# Reading an antibody interface on a Sphingomonas PilZ protein

The target is a PilZ domain-containing protein from Sphingomonas, possibly one domain of a longer chain, and the binder is an antibody Fv. Every structure and outcome here is computed, and none has been checked by experiment.

Target sequence: MSVRFQEPRLATELPAAMILDEGAPIEAALVNFSRHGFRLHVEGRYQAGETFRLEVAGWPRLVGRVIWSDKGRIGCLFDEPPSGKVFTAMCASATGFDRAAF

Starting design: VH: EVQLVESGGVLVKPGGSLKLSCAASGFFLYMWAMSWVRQTPEKRLEWVATIKRDGSTTYYTDDVKGRFTVSRDNARNNLFLQMSHLRSEDTGIYYCSRLMFNNAFDFWGRGTTLTVSS VL: DIQMTQSPTSLSVSVGETVTITCRISENTGNDVAWYQQKEGKSPQLLVYADDELADGVPSRFSGSGSGTQYSLKINSLQSEDFGNYYCQHHHNGVITFGGGTKVEIK

The prefixes H: and L: mark the antibody's heavy and light chains, and residues without a prefix belong to the target. Numbering runs sequentially along each chain rather than following an antibody scheme.

In the starting design, CDR-H1 lies across the target's strands, with H:F28 against A17, P25, I26 and E27. CDR-H3 covers the loop from G58 to R61, and H:F101 reaches over to the helix at V86 and A89. CDR-L2 meets that helix around K85, while both chains gather around F102 at the target's tail. This design is the first running best.

## Mutant 1

What happens when two arginines turn hydrophobic, with H:R53→L in CDR-H2 and H:R98→V at the base of CDR-H3?

A large loss of binding is predicted, and both mutations are dropped. H:R53 rested on A57, and H:R98 formed a salt bridge with E55 despite lying near the like-charged R61. The mutant has no reliable placement on the target. Losing the bridge is a plausible cause, though the two effects cannot be separated.

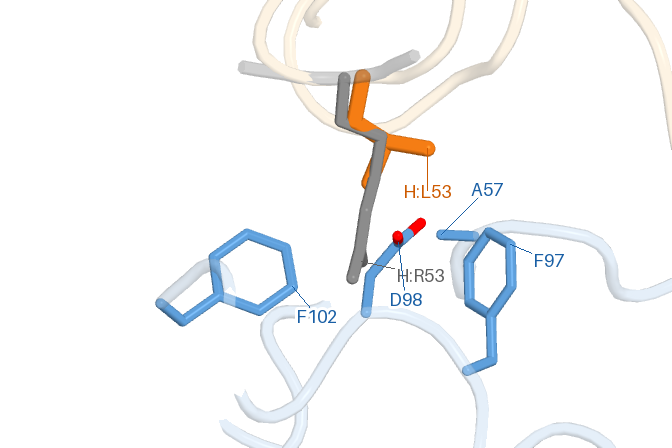
H:R53→L near A57, F97, D98 and F102, with the old side chain gray, the new one orange and target residues blue. Each close-up shows one of several predicted models, with close polar atoms joined by dashes; only those that persist from model to model count as bonds in the text.

## Mutant 2

How does the design fare with H:A33→D in CDR-H1 and L:G94→Y in CDR-L3?

The pair is predicted to boost binding and becomes the running best. The glycine only grazed F102, whereas the tyrosine packs against it. H:D33 gives up the alanine's contact with A101, and H:L99 loses A101 too, but H:N103 and L:H91 now engage A100. An aromatic ring probably suits this nonpolar tail, although neither mutation is tested alone.

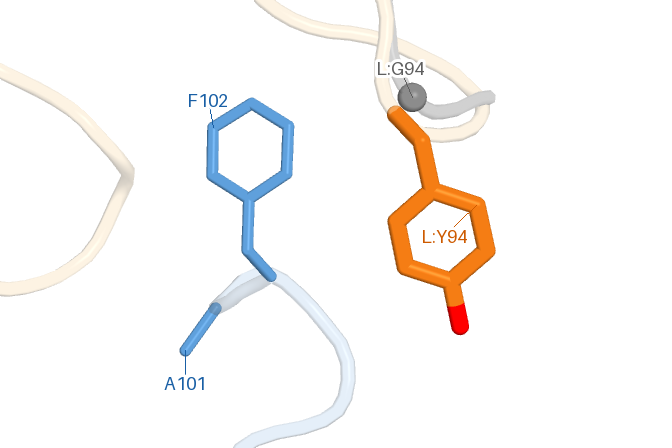
L:G94→Y beside A101 and F102.

## Mutant 3

Does a long, positive side chain in CDR-H3, H:N102→R, make a difference?

Predicted binding is essentially unchanged, so the asparagine stays. It brushed D98 and A100, and the arginine brushes K85, A89 and D98 without forming a salt bridge. L:H91 also slips off A100. A nearby opposite charge seems to offer little unless the side chains actually pair.

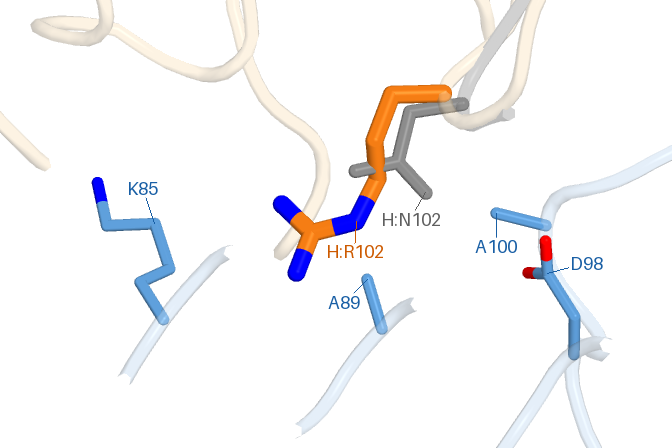
H:N102→R among K85, A89, D98 and A100.

## Mutant 4

What if the framework mutation L:Y49→A accompanies its CDR-L2 neighbor L:A50→V?

Together they are predicted to diminish binding, and neither is kept. The tyrosine lay against P60 and V86, which alanine cannot reach. L:V50 retains the backbone hydrogen bond to K85 and adds packing there, but that apparently cannot repay the loss of a ring spanning loop and helix.

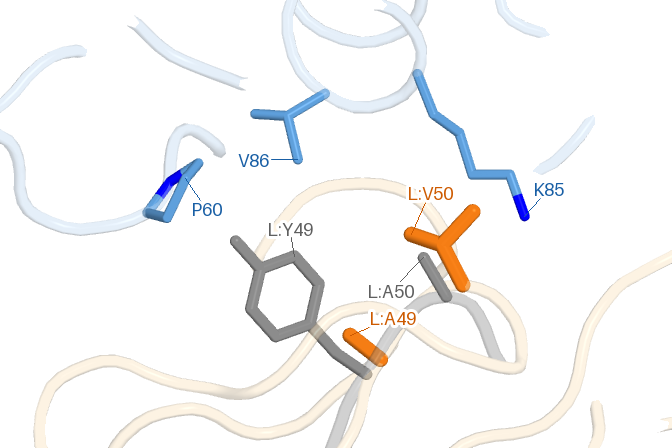
L:Y49→A and L:A50→V with P60, K85 and V86.

## Mutant 5

What comes of H:F28→N in CDR-H1 together with L:D52→W in CDR-L2?

The predicted loss is large, and the running best stands. The phenylalanine covered the patch around A17 and I26, and the aspartate paired with K85. With a small amide replacing the ring and a bulky ring replacing the charge, the model finds no convincing arrangement. Either mismatch could be responsible.

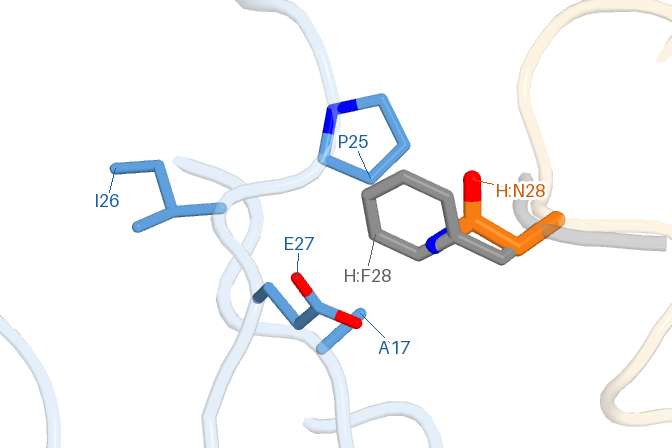
H:F28→N by A17, P25, I26 and E27.

## Mutant 6

How does CDR-H1 respond to H:F27→E and H:M31→Y?

These mutations are predicted to diminish binding sharply and are discarded. H:F27 only skimmed P25 and E55, while H:M31 nestled against P15, A16 and V56. The mutant's position is too uncertain to read. A glutamate near E55 might be repelled, or a rigid tyrosine might not fit where flexible methionine did.

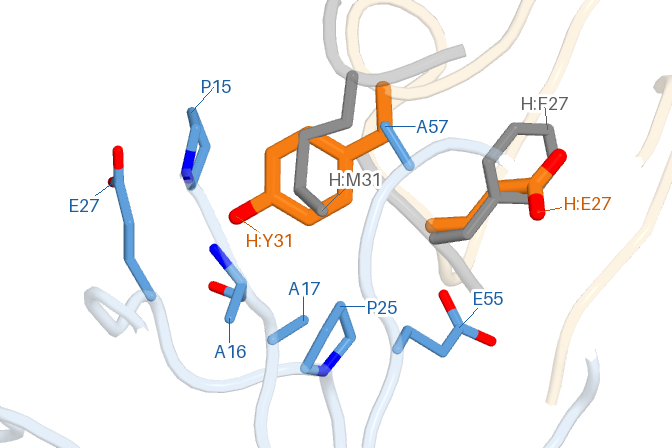
H:F27→E and H:M31→Y near P15, A16, A17, P25, E27, E55 and A57.

## Mutant 7

What follows from H:T57→K in CDR-H2 and H:D106→E in CDR-H3?

This is a predicted gain, and both mutations enter the running best. Neither residue at H:57 holds a steady contact. The aspartate merely grazed W59, but the longer glutamate packs on P60 and hydrogen bonds to the R61 backbone, while H:M100 leaves G58. Extra reach may help, though the credit cannot be assigned to one mutation.

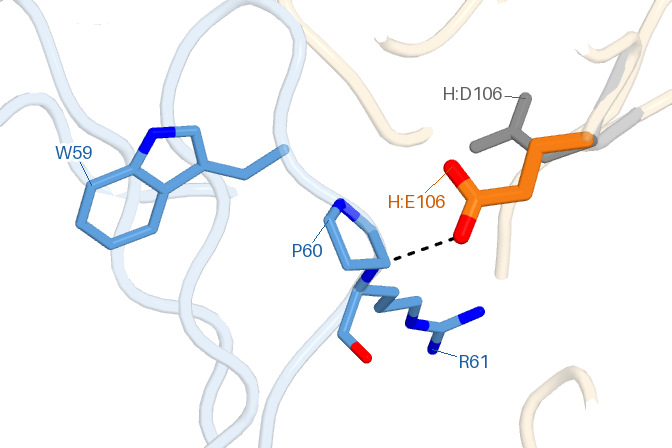
H:D106→E alongside W59, P60 and R61.

## Mutant 8

What does a shorter, branched side chain do in CDR-H3, as in H:M100→V?

Valine is predicted to boost binding and is carried forward. Methionine packed on P60, while valine packs on both W59 and P60. Elsewhere H:K52 gains a salt bridge to D98, H:N102 meets D98 and H:F101 meets V86, although H:W47 and H:T50 release F102 and H:W32 releases V56. The compact side chain seems to let the whole interface settle differently.

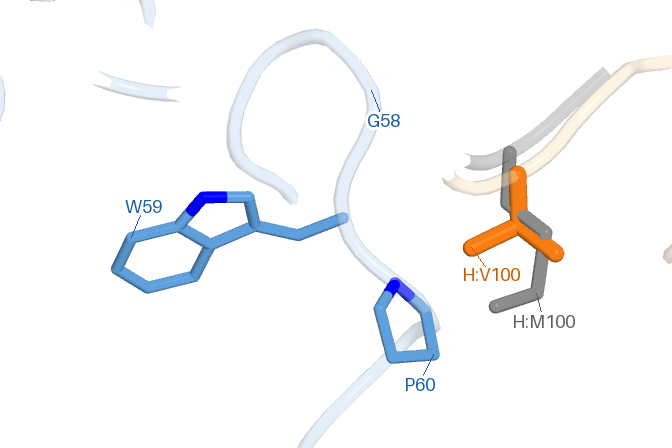
H:M100→V against G58, W59 and P60.

## Mutant 9

Where do H:N102→T in CDR-H3 and L:N31→W in CDR-L1 take the design?

They bring a predicted loss and are set aside. By now H:N102 packs on D98 and A100 and hydrogen bonds to the R99 backbone, whereas threonine scarcely reaches R99. The tryptophan covers F97, R99 and F102 but forfeits the bond from L:N31 to the F102 backbone, and L:Y94 loses its bond to D98. Added bulk appears a poor exchange for these polar links.

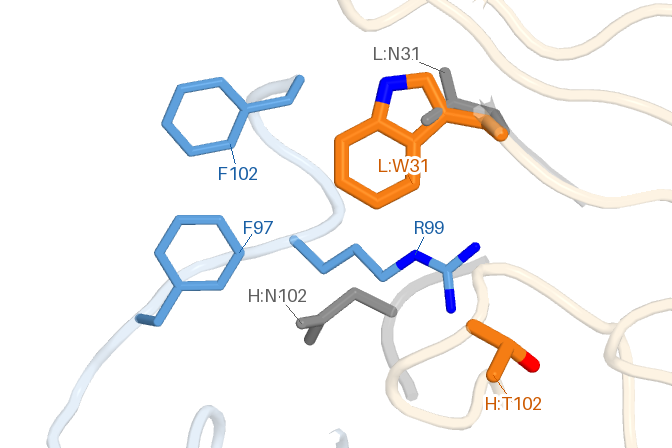
H:N102→T and L:N31→W with F97, R99 and F102, the old binder laid onto the new pose.

## Mutant 10

Does lengthening an acid in CDR-L2, L:D51→E, matter?

There is no appreciable predicted change, and the aspartate remains. Glutamate turns a glancing contact with K85 into a salt bridge. However, H:N102 stops packing on D98 and A100, and L:N93 loses its backbone bond with F102. These changes may cancel, and K85 already has a partner in L:D52.

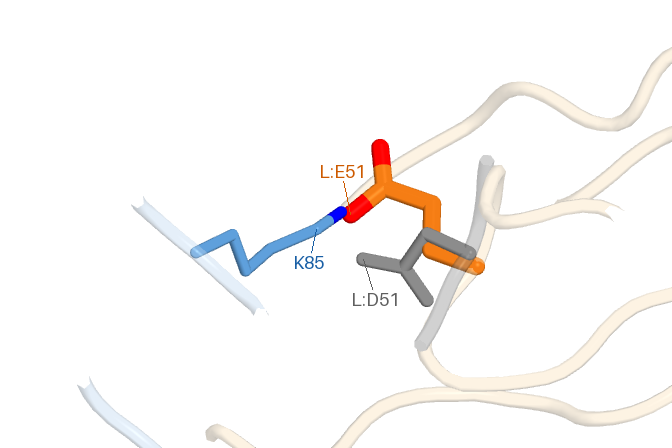
L:D51→E next to K85.

## Mutant 11

What about H:R53→P in CDR-H2 with L:Y49→I in the framework?

The result is a steep predicted loss, so neither survives. The arginine was only skimming A57 and G58, and proline makes no lasting contact. Isoleucine, like alanine before it, fails to hold P60 and V86, and the bridge from H:K52 to D98 disappears. Hydrophobicity alone seems insufficient at L:49, though proline may also distort CDR-H2.

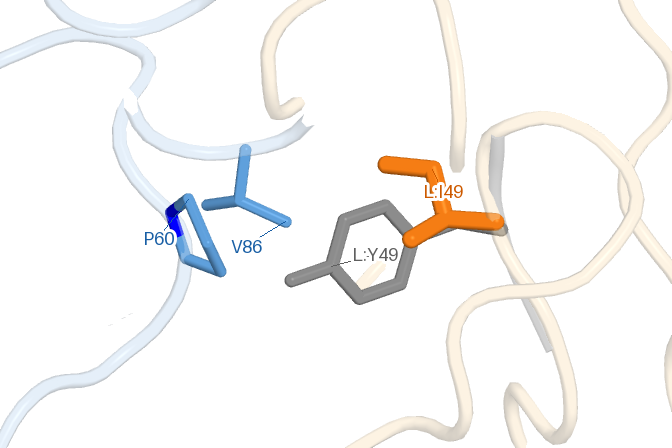
L:Y49→I facing P60 and V86.

## Mutant 12

What happens when two phenylalanines change, H:F28→L in CDR-H1 and H:F107→N in CDR-H3?

The pair is predicted to diminish binding greatly and is rejected. Leucine keeps A17, P25 and E27 but misses I26. Asparagine hardly meets R61, on which the ring had packed, and H:W32 loses W59. Broad, flat side chains probably suit both sites, though their separate contributions are unknown.

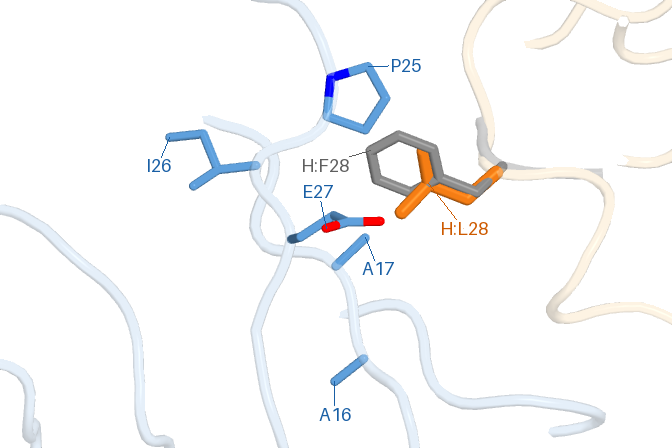
H:F28→L over A16, A17, P25, I26 and E27.

## Mutant 13

How do H:W32→S in CDR-H1 and H:V100→L in CDR-H3 work out?

A large predicted loss leaves the running best in place. Leucine still packs on W59 and P60, but serine abandons the tryptophan's contacts with E55, G58 and W59. H:F101 also loses M90. The missing ring is the likelier cause, although leucine could contribute, since the longer methionine also did less well than valine.

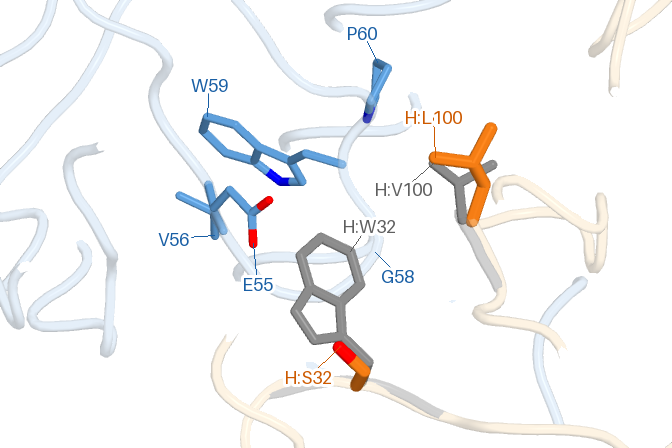
H:W32→S and H:V100→L with E55, V56, G58, W59 and P60.

## Mutant 14

What does H:E106→V do on its own in CDR-H3?

Predicted binding holds about level, and the glutamate is retained. Valine loses both the P60 packing and the bond to the R61 backbone, and H:N102 loosens from D98 and A100. The contacts do not explain this tolerance. It also cautions against crediting the glutamate's contacts for the predicted gain in mutant 7.

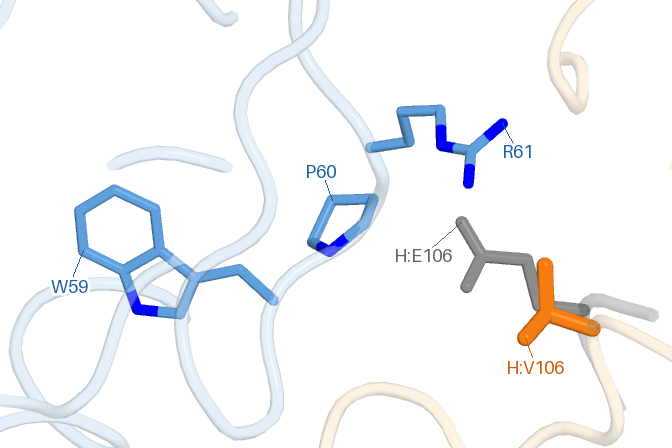
H:E106→V near W59, P60 and R61.

## Mutant 15

What if two acids arrive together, H:K52→E in CDR-H2 and L:N31→D in CDR-L1?

They are predicted to diminish binding and are not adopted. The lysine's salt bridge with D98 gives way to simple packing on R99. The aspartate loses the hydrogen bond to the F102 backbone, and H:N102 loses its hold on D98, R99 and A100. L:D51 gains a bridge to K85, but the tail seems to prefer the original hydrogen bond donors.

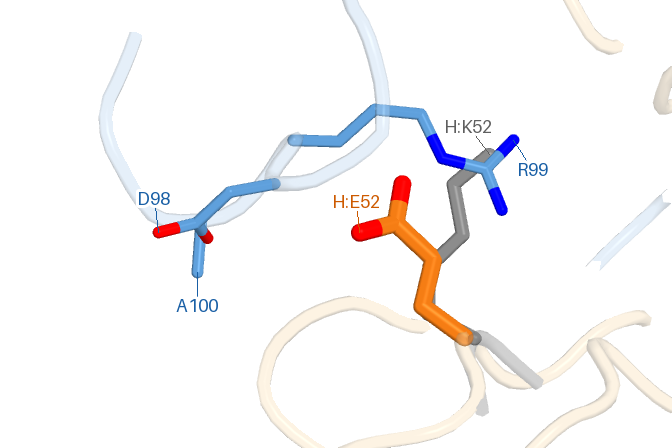
H:K52→E by D98, R99 and A100.

## Mutant 16

How does H:R53→K in CDR-H2 combine with L:N31→Y in CDR-L1?

The combination gives a predicted loss and is left behind. Lysine drops the arginine's faint contacts with A57 and G58. Tyrosine packs on R99 and A100 and bonds to the backbone of R99 instead of F102, while H:K52 loses its bridge to D98. Every replacement of L:N31 has lost the F102 bond, suggesting that it matters, but each came with a second mutation.

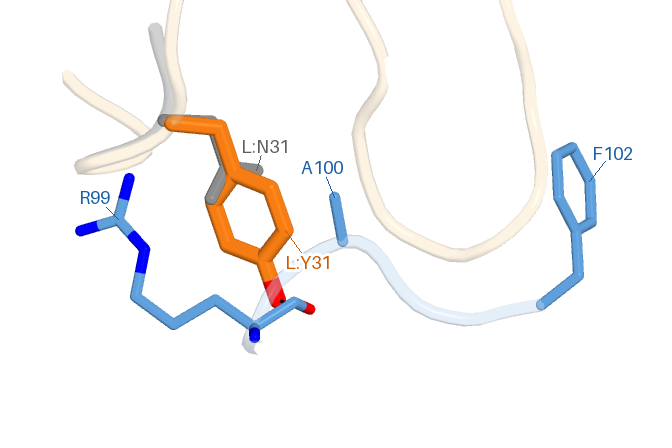
L:N31→Y with R99, A100 and F102.

## Mutant 17

What results from H:R98→V in CDR-H3 alongside L:Y94→K in CDR-L3?

Here the predicted loss is severe, and both mutations are dropped. Valine cannot replace the salt bridge with E55. The tyrosine had come to hydrogen bond with D98, pair backbones with A100 and pack on A100 and A101, whereas lysine bonds to the A101 backbone and leans on F102. Both mutants carrying H:R98→V fare very poorly, which points toward the E55 bridge without isolating it.

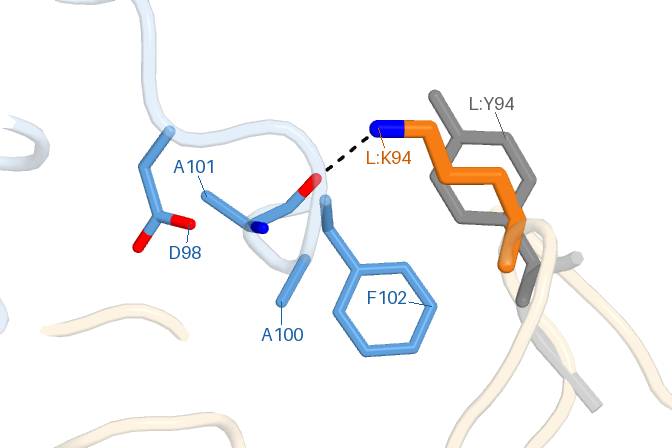
L:Y94→K among D98, A100, A101 and F102.

## Mutant 18

Can one aromatic stand in for another, with H:W32→Y in CDR-H1 and L:Y94→F in CDR-L3?

These swaps are predicted to diminish binding, so the running best is unchanged. H:Y32 keeps E55 and G58 but no longer reaches W59. L:F94 preserves the contacts with A100 and A101 but has no hydroxyl to offer D98. Ring size at one site and a polar tip at the other may each count.

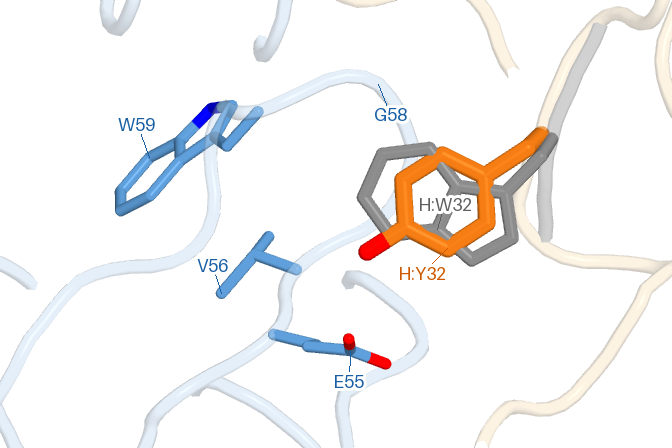
H:W32→Y beside E55, V56, G58 and W59.

## The overall best

The best design is mutant 8, which carries H:A33→D, H:T57→K, H:M100→V, H:D106→E and L:G94→Y. Its interface is modelled with confidence, and it represents a large predicted gain over the start.

Final design: VH: EVQLVESGGVLVKPGGSLKLSCAASGFFLYMWDMSWVRQTPEKRLEWVATIKRDGSKTYYTDDVKGRFTVSRDNARNNLFLQMSHLRSEDTGIYYCSRLVFNNAFEFWGRGTTLTVSS VL: DIQMTQSPTSLSVSVGETVTITCRISENTGNDVAWYQQKEGKSPQLLVYADDELADGVPSRFSGSGSGTQYSLKINSLQSEDFGNYYCQHHHNYVITFGGGTKVEIK

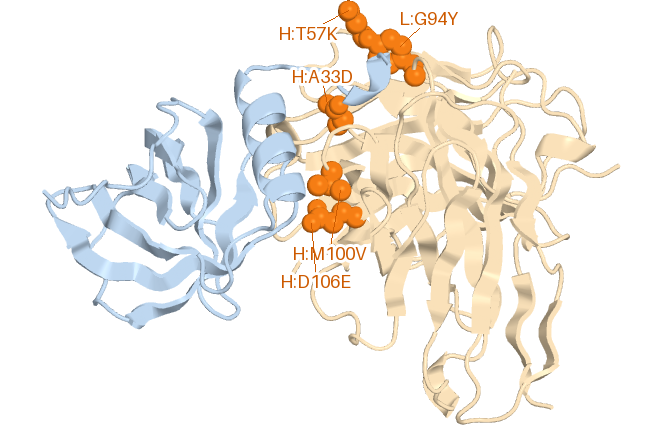
The whole final complex, with the target pale blue, the binder pale orange and side chains that differ from the start as orange spheres.

## What this target wants

The predictions favor broad aromatic side chains on the strands and central loop: H:F28 over A17 and I26, H:W32 reaching W59, L:Y49 across P60 and V86, and H:F107 against R61. Beside them, flexible H:M31 fits the strands and compact H:V100 suits W59 and P60, the only predicted gain traced to a single mutation. H:F101, never varied, spans the loop and helix.

The favored design also pairs charges, with H:R98 at E55, H:K52 at D98, L:D52 at K85 and L:D32 at R99. Along the tail, the predictions favor side chains that can donate hydrogen bonds, notably L:N31 to the F102 backbone and L:Y94 to D98.

They argue against shrinking the rings, removing or reversing the tested charge pairs, and trading the tail's polar links for bulk, although this evidence comes from paired mutations. H:106 and L:51 appear more tolerant, and show that gaining or losing a contact need not change predicted binding.